The binder, a nanobody, covered a mixed hydrophobic and polar surface on a SnoaL-like domain-containing protein from Colletotrichum. This surface ran from a helix and the loop after it to neighbouring strands and a second loop, with charged side chains on one flank.

Target sequence: MKLNISSISAGLAILASMPAQAATYCPPRPASPTEQRQIFQEFYQKLYVDINATQAMLDHAAEDYIQHNPYALSGRDNSIQALSFVTPETVKFNVTFSGIDGDLAFVYLRMDVAGTPRPNAVVDLFRFNGSCVQEHWDVMQERPDNATNPLDMW

Starting nanobody: QVQLVESGGGSVQPGGSLRLSCVVSGYTFNIILMGWFRQVPGKGLEWVSGIFVETNSPYYADSVKGRFTISQDNAKNTVYLQMNSLKPEDTAMYYCAALVYDEDEGAFYNYWGKGTQVTVSS

Predicted structure:
Amino acid sequence: MKLNISSISAGLAILASMPAQAATYCPPRPASPTEQRQIFQEFYQKLYVDINATQAMLDHAAEDYIQHNPYALSGRDNSIQALSFVTPETVKFNVTFSGIDGDLAFVYLRMDVAGTPRPNAVVDLFRFNGSCVQEHWDVMQERPDNATNPLDMW
Amino acid sequence: QVQLVESGGGSVQPGGSLRLSCVVSGYTFNIILMGWFRQVPGKGLEWVSGIFVETNSPYYADSVKGRFTISQDNAKNTVYLQMNSLKPEDTAMYYCAALVYDEDEGAFYNYWGKGTQVTVSS
């Protein structure tokens, strides 16, 4: 069975070149599961592919964003500050798994930070409230130099 | 704990120059990056420039390339931002920040100064 996919791919590339200033997703509005998946794909693109955390948060995160990372306070502005050094020059992400089930999105990735000795496995969890990213959890684990398991964590 | 104190802000006319300083004190080991950020009232925080401390490697936002220069003086524990050809849109509160990596915890910390005001107006 042959798949004919060229038209859809071209449409997405064209949309990716448009200015991002036109799309904000907070305050929350009702979103179907299909719409939430599309919105999550946009958020994912900005945060993990473009590595533009500030724009991802401005466009997608609630002003009263609930943060569970132990090193950052709740609030969109506080998360922007905590992520301020995340840029293409400083961080590389290599995502192994991602998805969304109900209102909960997950991303499992390898993170490399320039100037640090070892990569981290990272899990990010995001809870949607309709169109809006409302809440975040993460865990991190550094790959030790002397790991017992020869398989990568990612 | 790392403490950061900015100085050197002020008022200048368009085309003028200012040099900001950020003095770093406290436990300073494992600072990966020093950076400058700015904020216009009612707007989000904007990254301006950074420097990789160990390699002395500077990098810049597109809006300031060619006009701003970040540098460091390790003997004085100080990071500088030389701002030339200043424009009215450079008017903002400027913050110094540090990214610290704690190898024992595998954790990253951001430390921030209180800011210094830069005003560019005719």
């Amino acid at each position: 069975m042959k798949l004919n996919i060229s038209s859809i791919s071209a449409g997405l590339a064209i949309l990716a070149s448009m200015p991002a200033q036109a799309a904000t997703y907070c305050p929350p509005r009702p979103a179907s599961p299909t719409e939430q998946r599309q919105i999550f794909q946009e958020f994912y693109q900005k945060l993990y592919v473009d590595i533009n955390a500030t724009q991802a948060m401005l466009d997608h995160a609630a002003e009263d964003y609930i943060q569970h990372n132990p090193y950052a306070l709740s609030g969109r502005d506080n998360s922007i500050q905590a992520l301020s050094f995340v840029t293409p020059e400083t961080v590389k992400f290599n995502v192994t798994f991602s998805g969304i089930d109900g209102d909960l999105a997950f991303v499992y990735l390898r993170m490399d930070v320039a100037g640090t000795p070892r990569p981290n496995a990272v899990v990010d969890l995001f809870r949607f409230n309709g169109s809006c990213v409302q809440e975040h959890w993460d865990v991190m684990q550094e790959r030790p130099d002397n790991a017992t398991n020869p398989l990568d964590m990612w | 704990q790392v403490q950061l104190v900015e100085s050197g802000g002020g008022s200048v006319q368009p085309g003028g120059s200012l040099r900001l300083s950020c003095v770093v004190s406290g436990y300073t080991f494992n600072i990966i990056l020093m950076g400058w950020f700015r904020q216009v009232p009612g707007k989000g925080l904007e990254w301006v420039s950074g420097i990789f401390v160990e390699t002395n490697s500077p990098y810049y936002a597109d809006s300031v390339k060619g006009r701003f220069t970040i540098s460091q003086d390790n003997a004085k524990n100080t990071v500088y931002l030389q701002m030339n050809s200043l424009k009215p849109e450079d008017t903002a509160m400027y913050y110094c920040a540090a990214l610290v990596y704690d190898e024992d915890e595998g954790a990253f910390y951001n430390y921030w100064g209180k800011g210094t005001q830069v005003t560019v107006s005719s």

Residues were numbered sequentially along each chain, without an antibody numbering scheme. All structures and outcomes were computational predictions, and none was tested experimentally.

At the start, binder L33, F37, A97 and L99 gathered around target F85, while binder F52 and Y59 lay against target T90. The binder's CDR3 loop also reached target Y71, V113, T116, R118 and E142, and hydrogen-bonded to the backbone of Q81 and A82. Each design introduced substitutions into the best binder so far, called the template, and was compared with it.

## Design 1: L99->V

L99->V, in CDR3, scored below the template. The leucine had rested on target F85, but the valine variant could not be placed on the target with confidence, so its contacts were unknown. Valine is shorter and may have failed to reach the aromatic ring. L99 was retained.

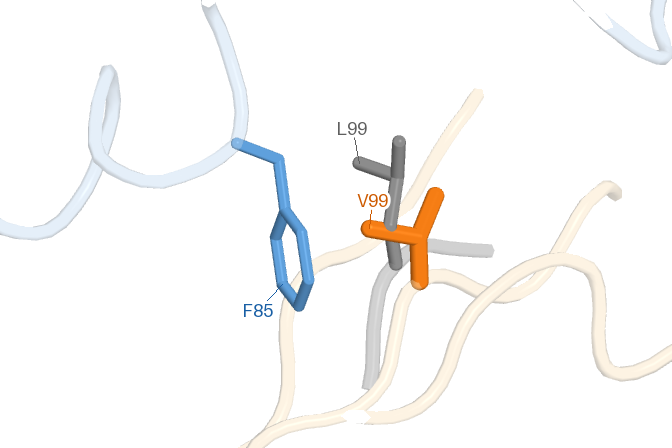
L99->V near target F85, with the variant overlaid on the earlier pose, the old side chain in gray, the new one in orange and target residues in blue. Here and below, any dashes link polar atoms that lie close in one sampled model; the text counts only contacts that most of the models share.

## Design 2: E105->R

With E105->R in CDR3, the design scored above the template and replaced it. The glutamate had hydrogen-bonded to target Y71, whereas the arginine only grazed that residue. The binder also moved, and its I32 left target G115. These contacts did not explain the gain, which may have come from removing a negative charge or from the new orientation.

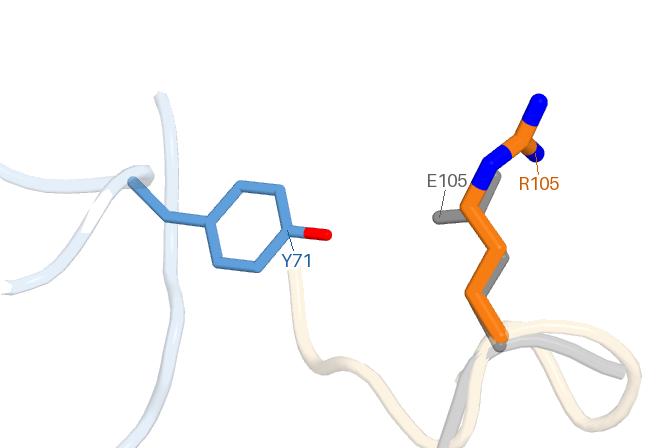
E105->R beside target Y71, with the old binder superimposed on the new pose.

## Design 3: Y101->R

The CDR3 substitution Y101->R scored level with the template. The tyrosine had lain against target T116 and E142 and donated a hydrogen bond to E142. In a shifted pose, the arginine formed a salt bridge with E142 instead. The charge pairing apparently made up for the lost packing and no more, and the template was unchanged.

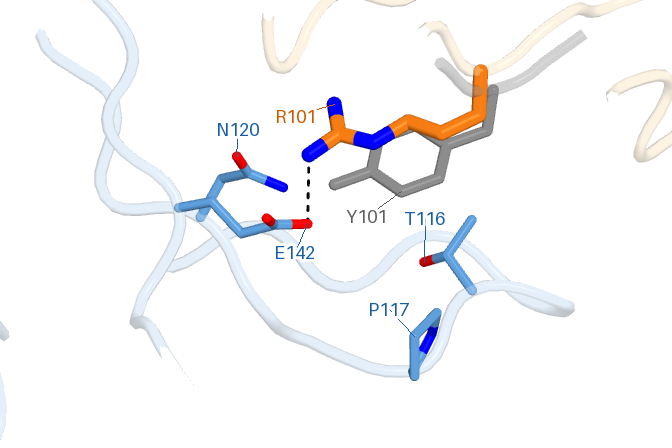
Y101->R with target T116, P117, N120 and E142.

## Design 4: F29->S

F29->S, in CDR1, made no appreciable difference and was not kept. Neither side chain touched the target consistently. Although the pose changed, replacing a large ring with a small polar group seemed to matter little outside the interface.

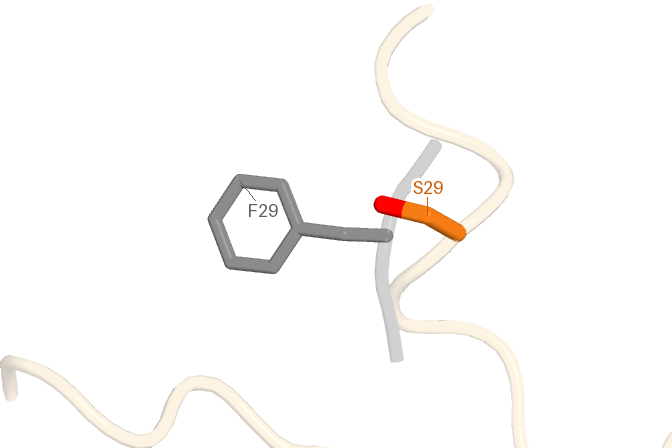
F29->S, with no target residue near enough to be drawn.

## Design 5: Y59->F and F108->M

Together, Y59->F in CDR2 and F108->M in CDR3 scored on a par with the template. Phenylalanine at 59 met target E89 and T90 as tyrosine had, so those contacts did not require the hydroxyl. Methionine at 108 kept target V113 but gave up M111 and T116, while the binder shifted and its I32 regained target G115. The separate effects could not be resolved, and neither substitution was carried forward.

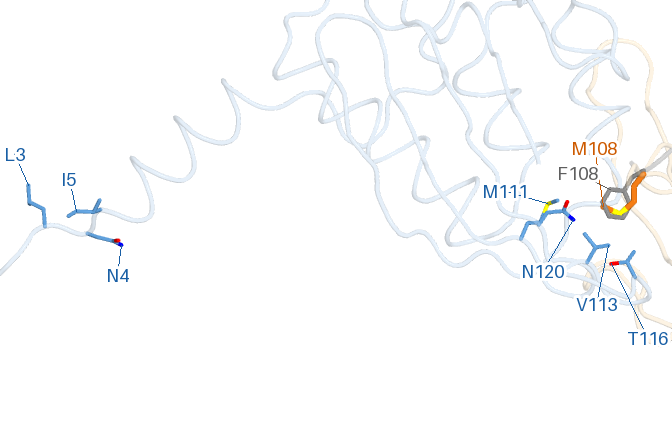
F108->M among target L3, N4, I5, M111, V113, T116 and N120.

## Design 6: F52->L

The design carrying F52->L in CDR2 scored below the template and was dropped. The phenylalanine had spanned target T90 and A114, and the leucine touched only A114. The binder was repositioned, restoring the contact between its I32 and target G115. Leucine's shape may have fitted this site poorly, although the contacts alone did not establish the cause.

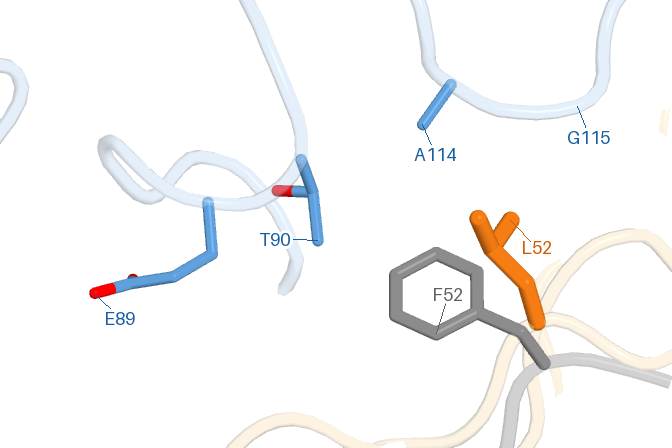
F52->L next to target E89, T90, A114 and G115.

## Design 7: Y109->L

Y109->L, in CDR3, scored above its parent and became the template. Like the tyrosine, the leucine sat against target Y71. The pose adjusted so that binder R105 now also leaned on Y71, while binder Y101 lost target T116. The smaller aliphatic side chain may have let the loop settle more closely around the target's ring.

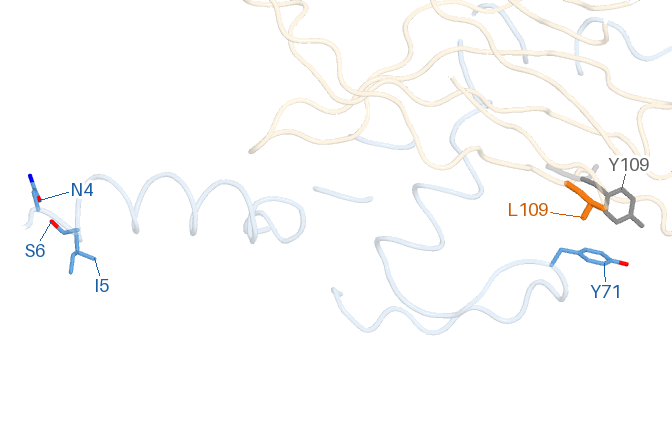
Y109->L with target N4, I5, S6 and Y71.

## Design 8: F52->Y

F52->Y scored far below the template. The tyrosine kept the contact with target A114, lost that with T90 and hydrogen-bonded to the backbone of E89. Satisfying the added hydroxyl may have drawn the ring into a less favorable position, or the bond may not have repaid the cost of shedding water. The substitution was discarded.

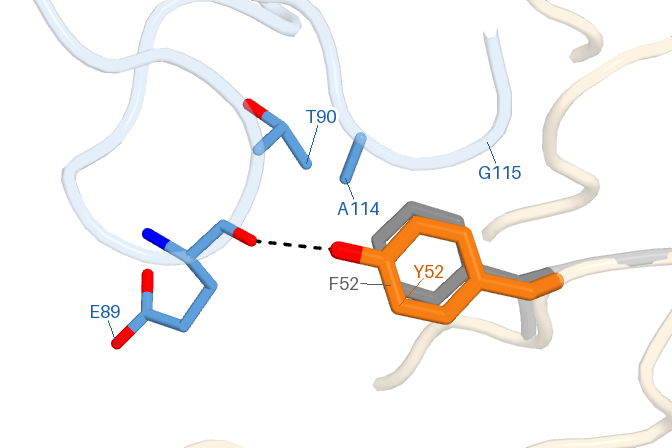
F52->Y alongside target E89, T90, A114 and G115.

## Design 9: L33->H and L99->I

Combining L33->H in CDR1 with L99->I in CDR3 gave a design that scored far below the template. Both leucines had touched target F85, and both replacements still did. The histidine exchanged target T90 for S84, and the isoleucine added Q81 and A82. As the binder moved, its N110 gained packing on target A82, but its F37 and A97 came away from target F85 and its F108 from target M140. The hydrophobic cluster had probably been disturbed, though neither substitution could be blamed individually. Neither was kept.

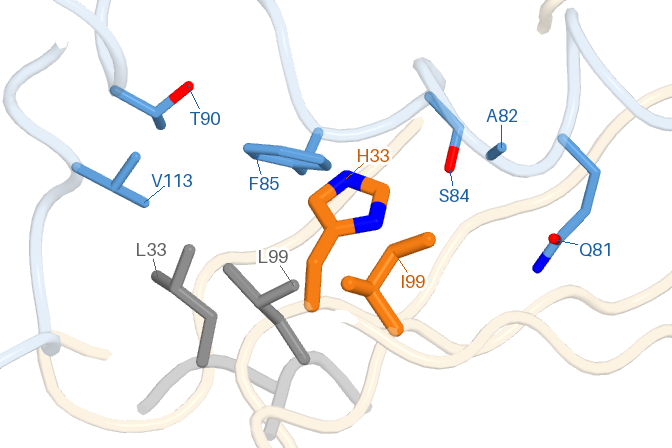
L33->H and L99->I with target Q81, A82, S84, F85, T90 and V113.

## Design 10: G35->D

G35->D, in CDR1, scored about the same as the template, which stayed in place. The glycine had only brushed target F85, and the aspartate found no lasting partner. In the altered pose, binder L33, F37 and A97 all lost F85. However, binder N110 gained packing on target A82 and a hydrogen bond to S84, and binder W112 bonded to the backbone of target Q81. These new interactions may have offset the loss.

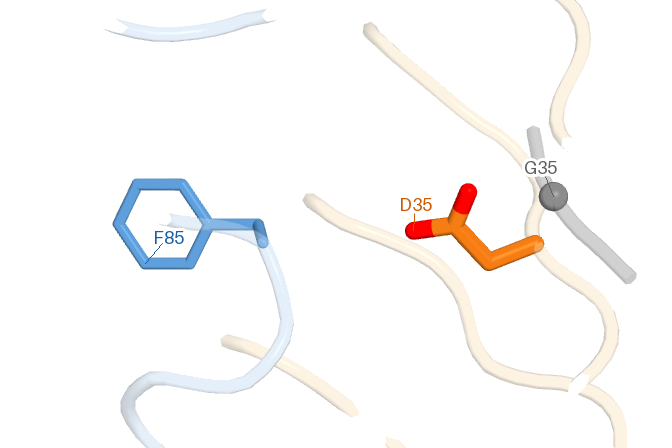
G35->D near target F85.

## Design 11: N110->G

With N110->G in CDR3, the design scored below the template. The asparagine had hydrogen-bonded to the backbone of target Q81 and A82 and rested against F85, whereas glycine made no persistent contact. The amide had probably anchored CDR3 at the end of the target helix, and glycine may also have loosened the loop. N110 was retained.

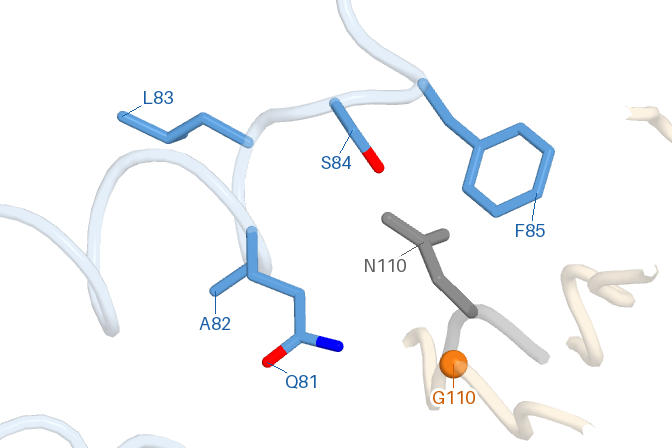
N110->G opposite target Q81, A82, L83, S84 and F85.

## Design 12: R105->V

R105->V scored neither above nor below the template and was not adopted. Valine lay against target Y71 as arginine had, although binder N110 lost touch with target F85. A positive charge therefore seemed unnecessary here, consistent with the earlier gain having come from removing the glutamate.

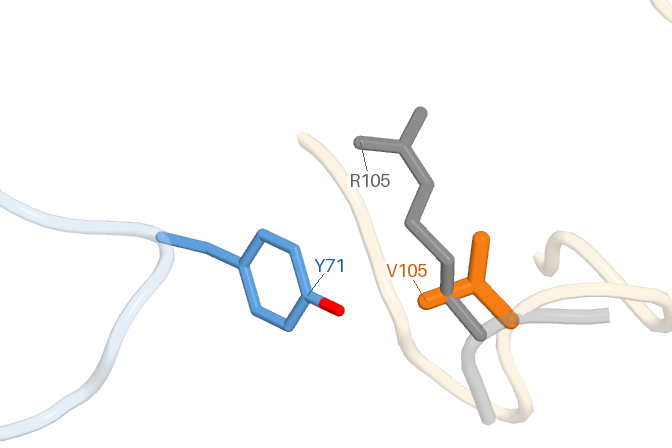
R105->V against target Y71.

## Design 13: F52->I

F52->I scored above the template and took its place. The isoleucine kept target A114 and lost T90, and binder N110 lost target F85. Leucine had touched the same target residue with the opposite outcome, so the contacts did not explain the improvement. Isoleucine branches closer to the backbone, which may have suited the local shape, and unlike leucine it left the pose undisturbed.

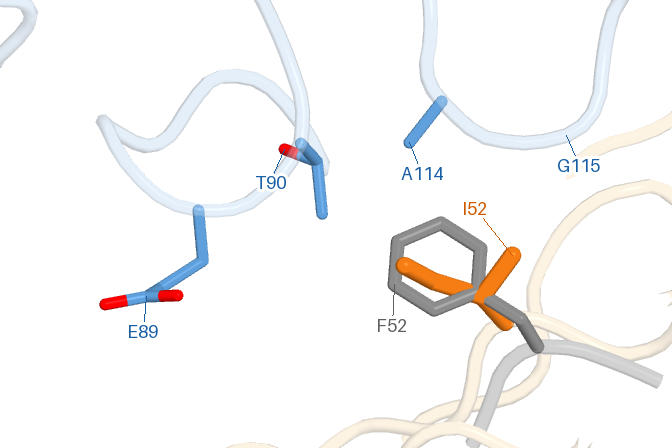
F52->I with target E89, T90, A114 and G115.

## Design 14: Y101->F

The design with Y101->F scored on a level with the template. Without the hydroxyl, the hydrogen bond to target E142 disappeared, but the ring still lay against that residue. The bond apparently contributed little, perhaps because water could replace it. The substitution was not carried forward.

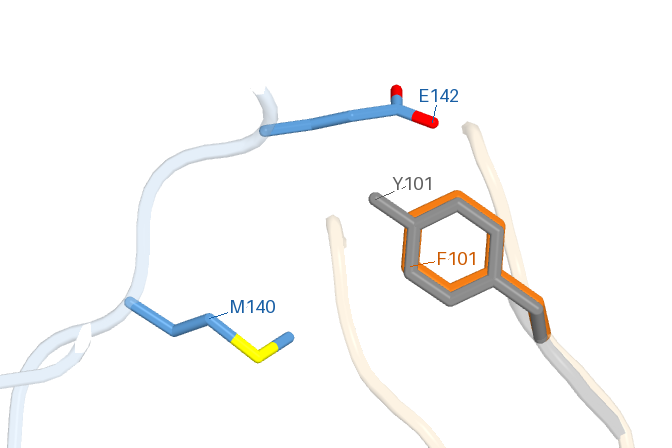
Y101->F near target M140 and E142, with the old binder overlaid on the new pose.

## Design 15: L33->I and Y101->R

The pair L33->I and Y101->R scored above the template, and both were adopted. Isoleucine preserved the leucine's contacts with target F85 and T90, while arginine replaced the tyrosine's hydrogen bond and packing at target E142 with a salt bridge. Binder W47 also reached target T87, and binder N110 recovered target F85. Y101->R alone had been neutral on an earlier template, which hinted at a contribution from L33->I, but that substitution was never tested separately.

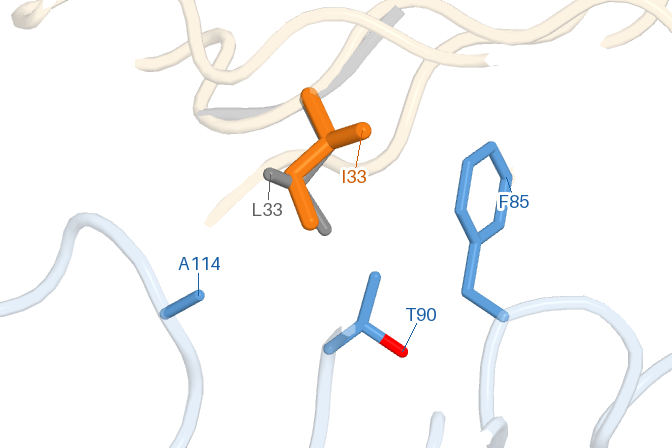
L33->I beside target F85, T90 and A114, with the old binder superimposed on the new pose.

## Design 16: A97->R

A97->R, in CDR3, scored far below the template and was rejected. The alanine had fitted against target F85, whereas the arginine hydrogen-bonded to S84. The binder was displaced: its F108 met target F85, but its I33 and F37 lost that residue and its W47 lost target T87. A long, charged side chain probably could not be accommodated in the hydrophobic cluster.

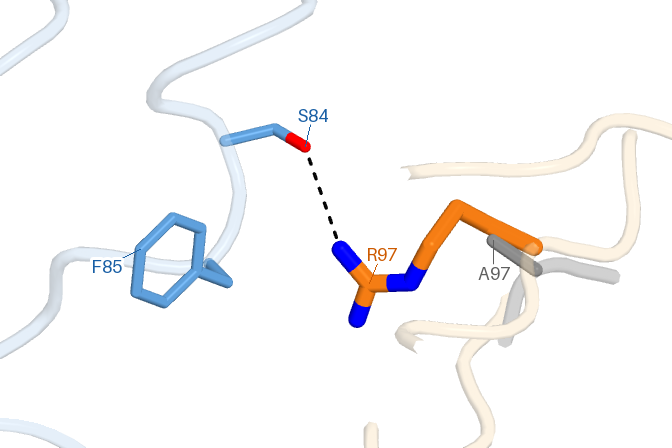
A97->R with target S84 and F85.

## Design 17: F108->M and Y111->N

F108->M and Y111->N, both in CDR3, together scored below the template and were not kept. The phenylalanine had contacted target L3, M111, V113, T116 and M140, of which methionine retained only V113. Binder Y111 had skimmed target S6, and the asparagine had no stable contact. The pose also changed, bringing binder R101 close to the like-charged target R118. Lost packing and repulsion were both plausible causes, but F108->M had been tolerated in design 5 and could not be held solely responsible.

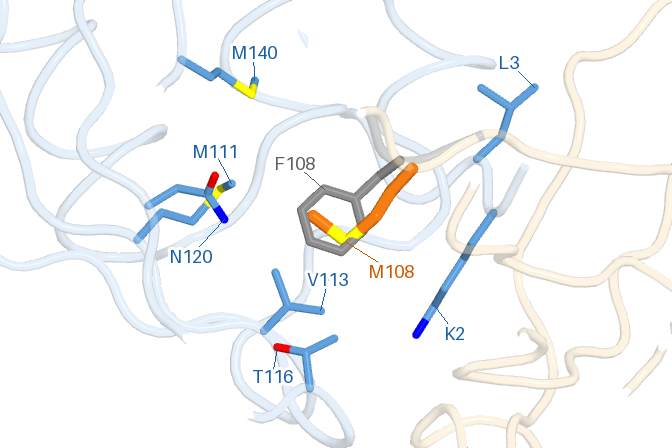
F108->M among target K2, L3, M111, V113, T116, N120 and M140.

## Final design and preferences of the target

Design 15 was the best overall. It carried L33->I, F52->I, Y101->R, E105->R and Y109->L, scored far above the starting nanobody and had a confidently predicted interface.

Final nanobody: QVQLVESGGGSVQPGGSLRLSCVVSGYTFNIIIMGWFRQVPGKGLEWVSGIIVETNSPYYADSVKGRFTISQDNAKNTVYLQMNSLKPEDTAMYYCAALVRDEDRGAFLNYWGKGTQVTVSS

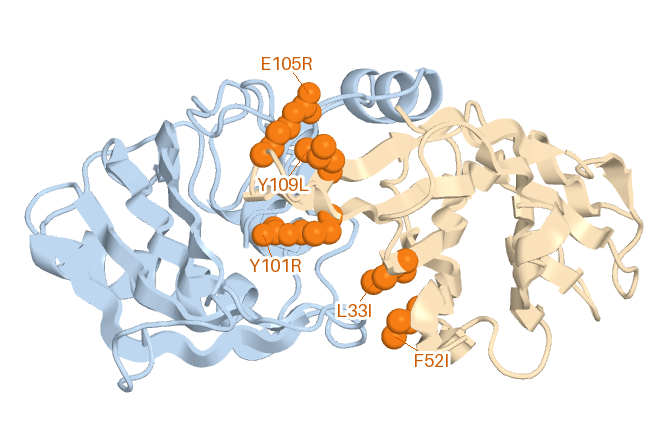
The final complex, with the target in pale blue, the binder in pale orange and the side chains that differ from the start as orange spheres.

The predictions favored a nonpolar enclosure for target F85, built from binder I33, F37, a small A97 and L99, with N110 bonding to the nearby backbone of target Q81 and A82. At binder position 52, facing target A114, they preferred isoleucine to phenylalanine, and both to leucine or tyrosine. Around target Y71, they favored leucine at binder position 109 and arginine or valine over glutamate at 105.

Binder F108 covered the patch around target M111, V113 and M140, although its ring was not shown to be essential. On the charged flank, binder E103 paired with target R118, while position 101 accepted tyrosine, phenylalanine or arginine opposite target E142.

The predictions argued against shortening binder L99, removing the N110 side chain, placing a bulky charge at 97 or combining histidine at 33 with isoleucine at 99. New hydrogen bonds at 52 and 97 came with large losses, suggesting that this surface rewarded a close nonpolar fit more than added polar contacts.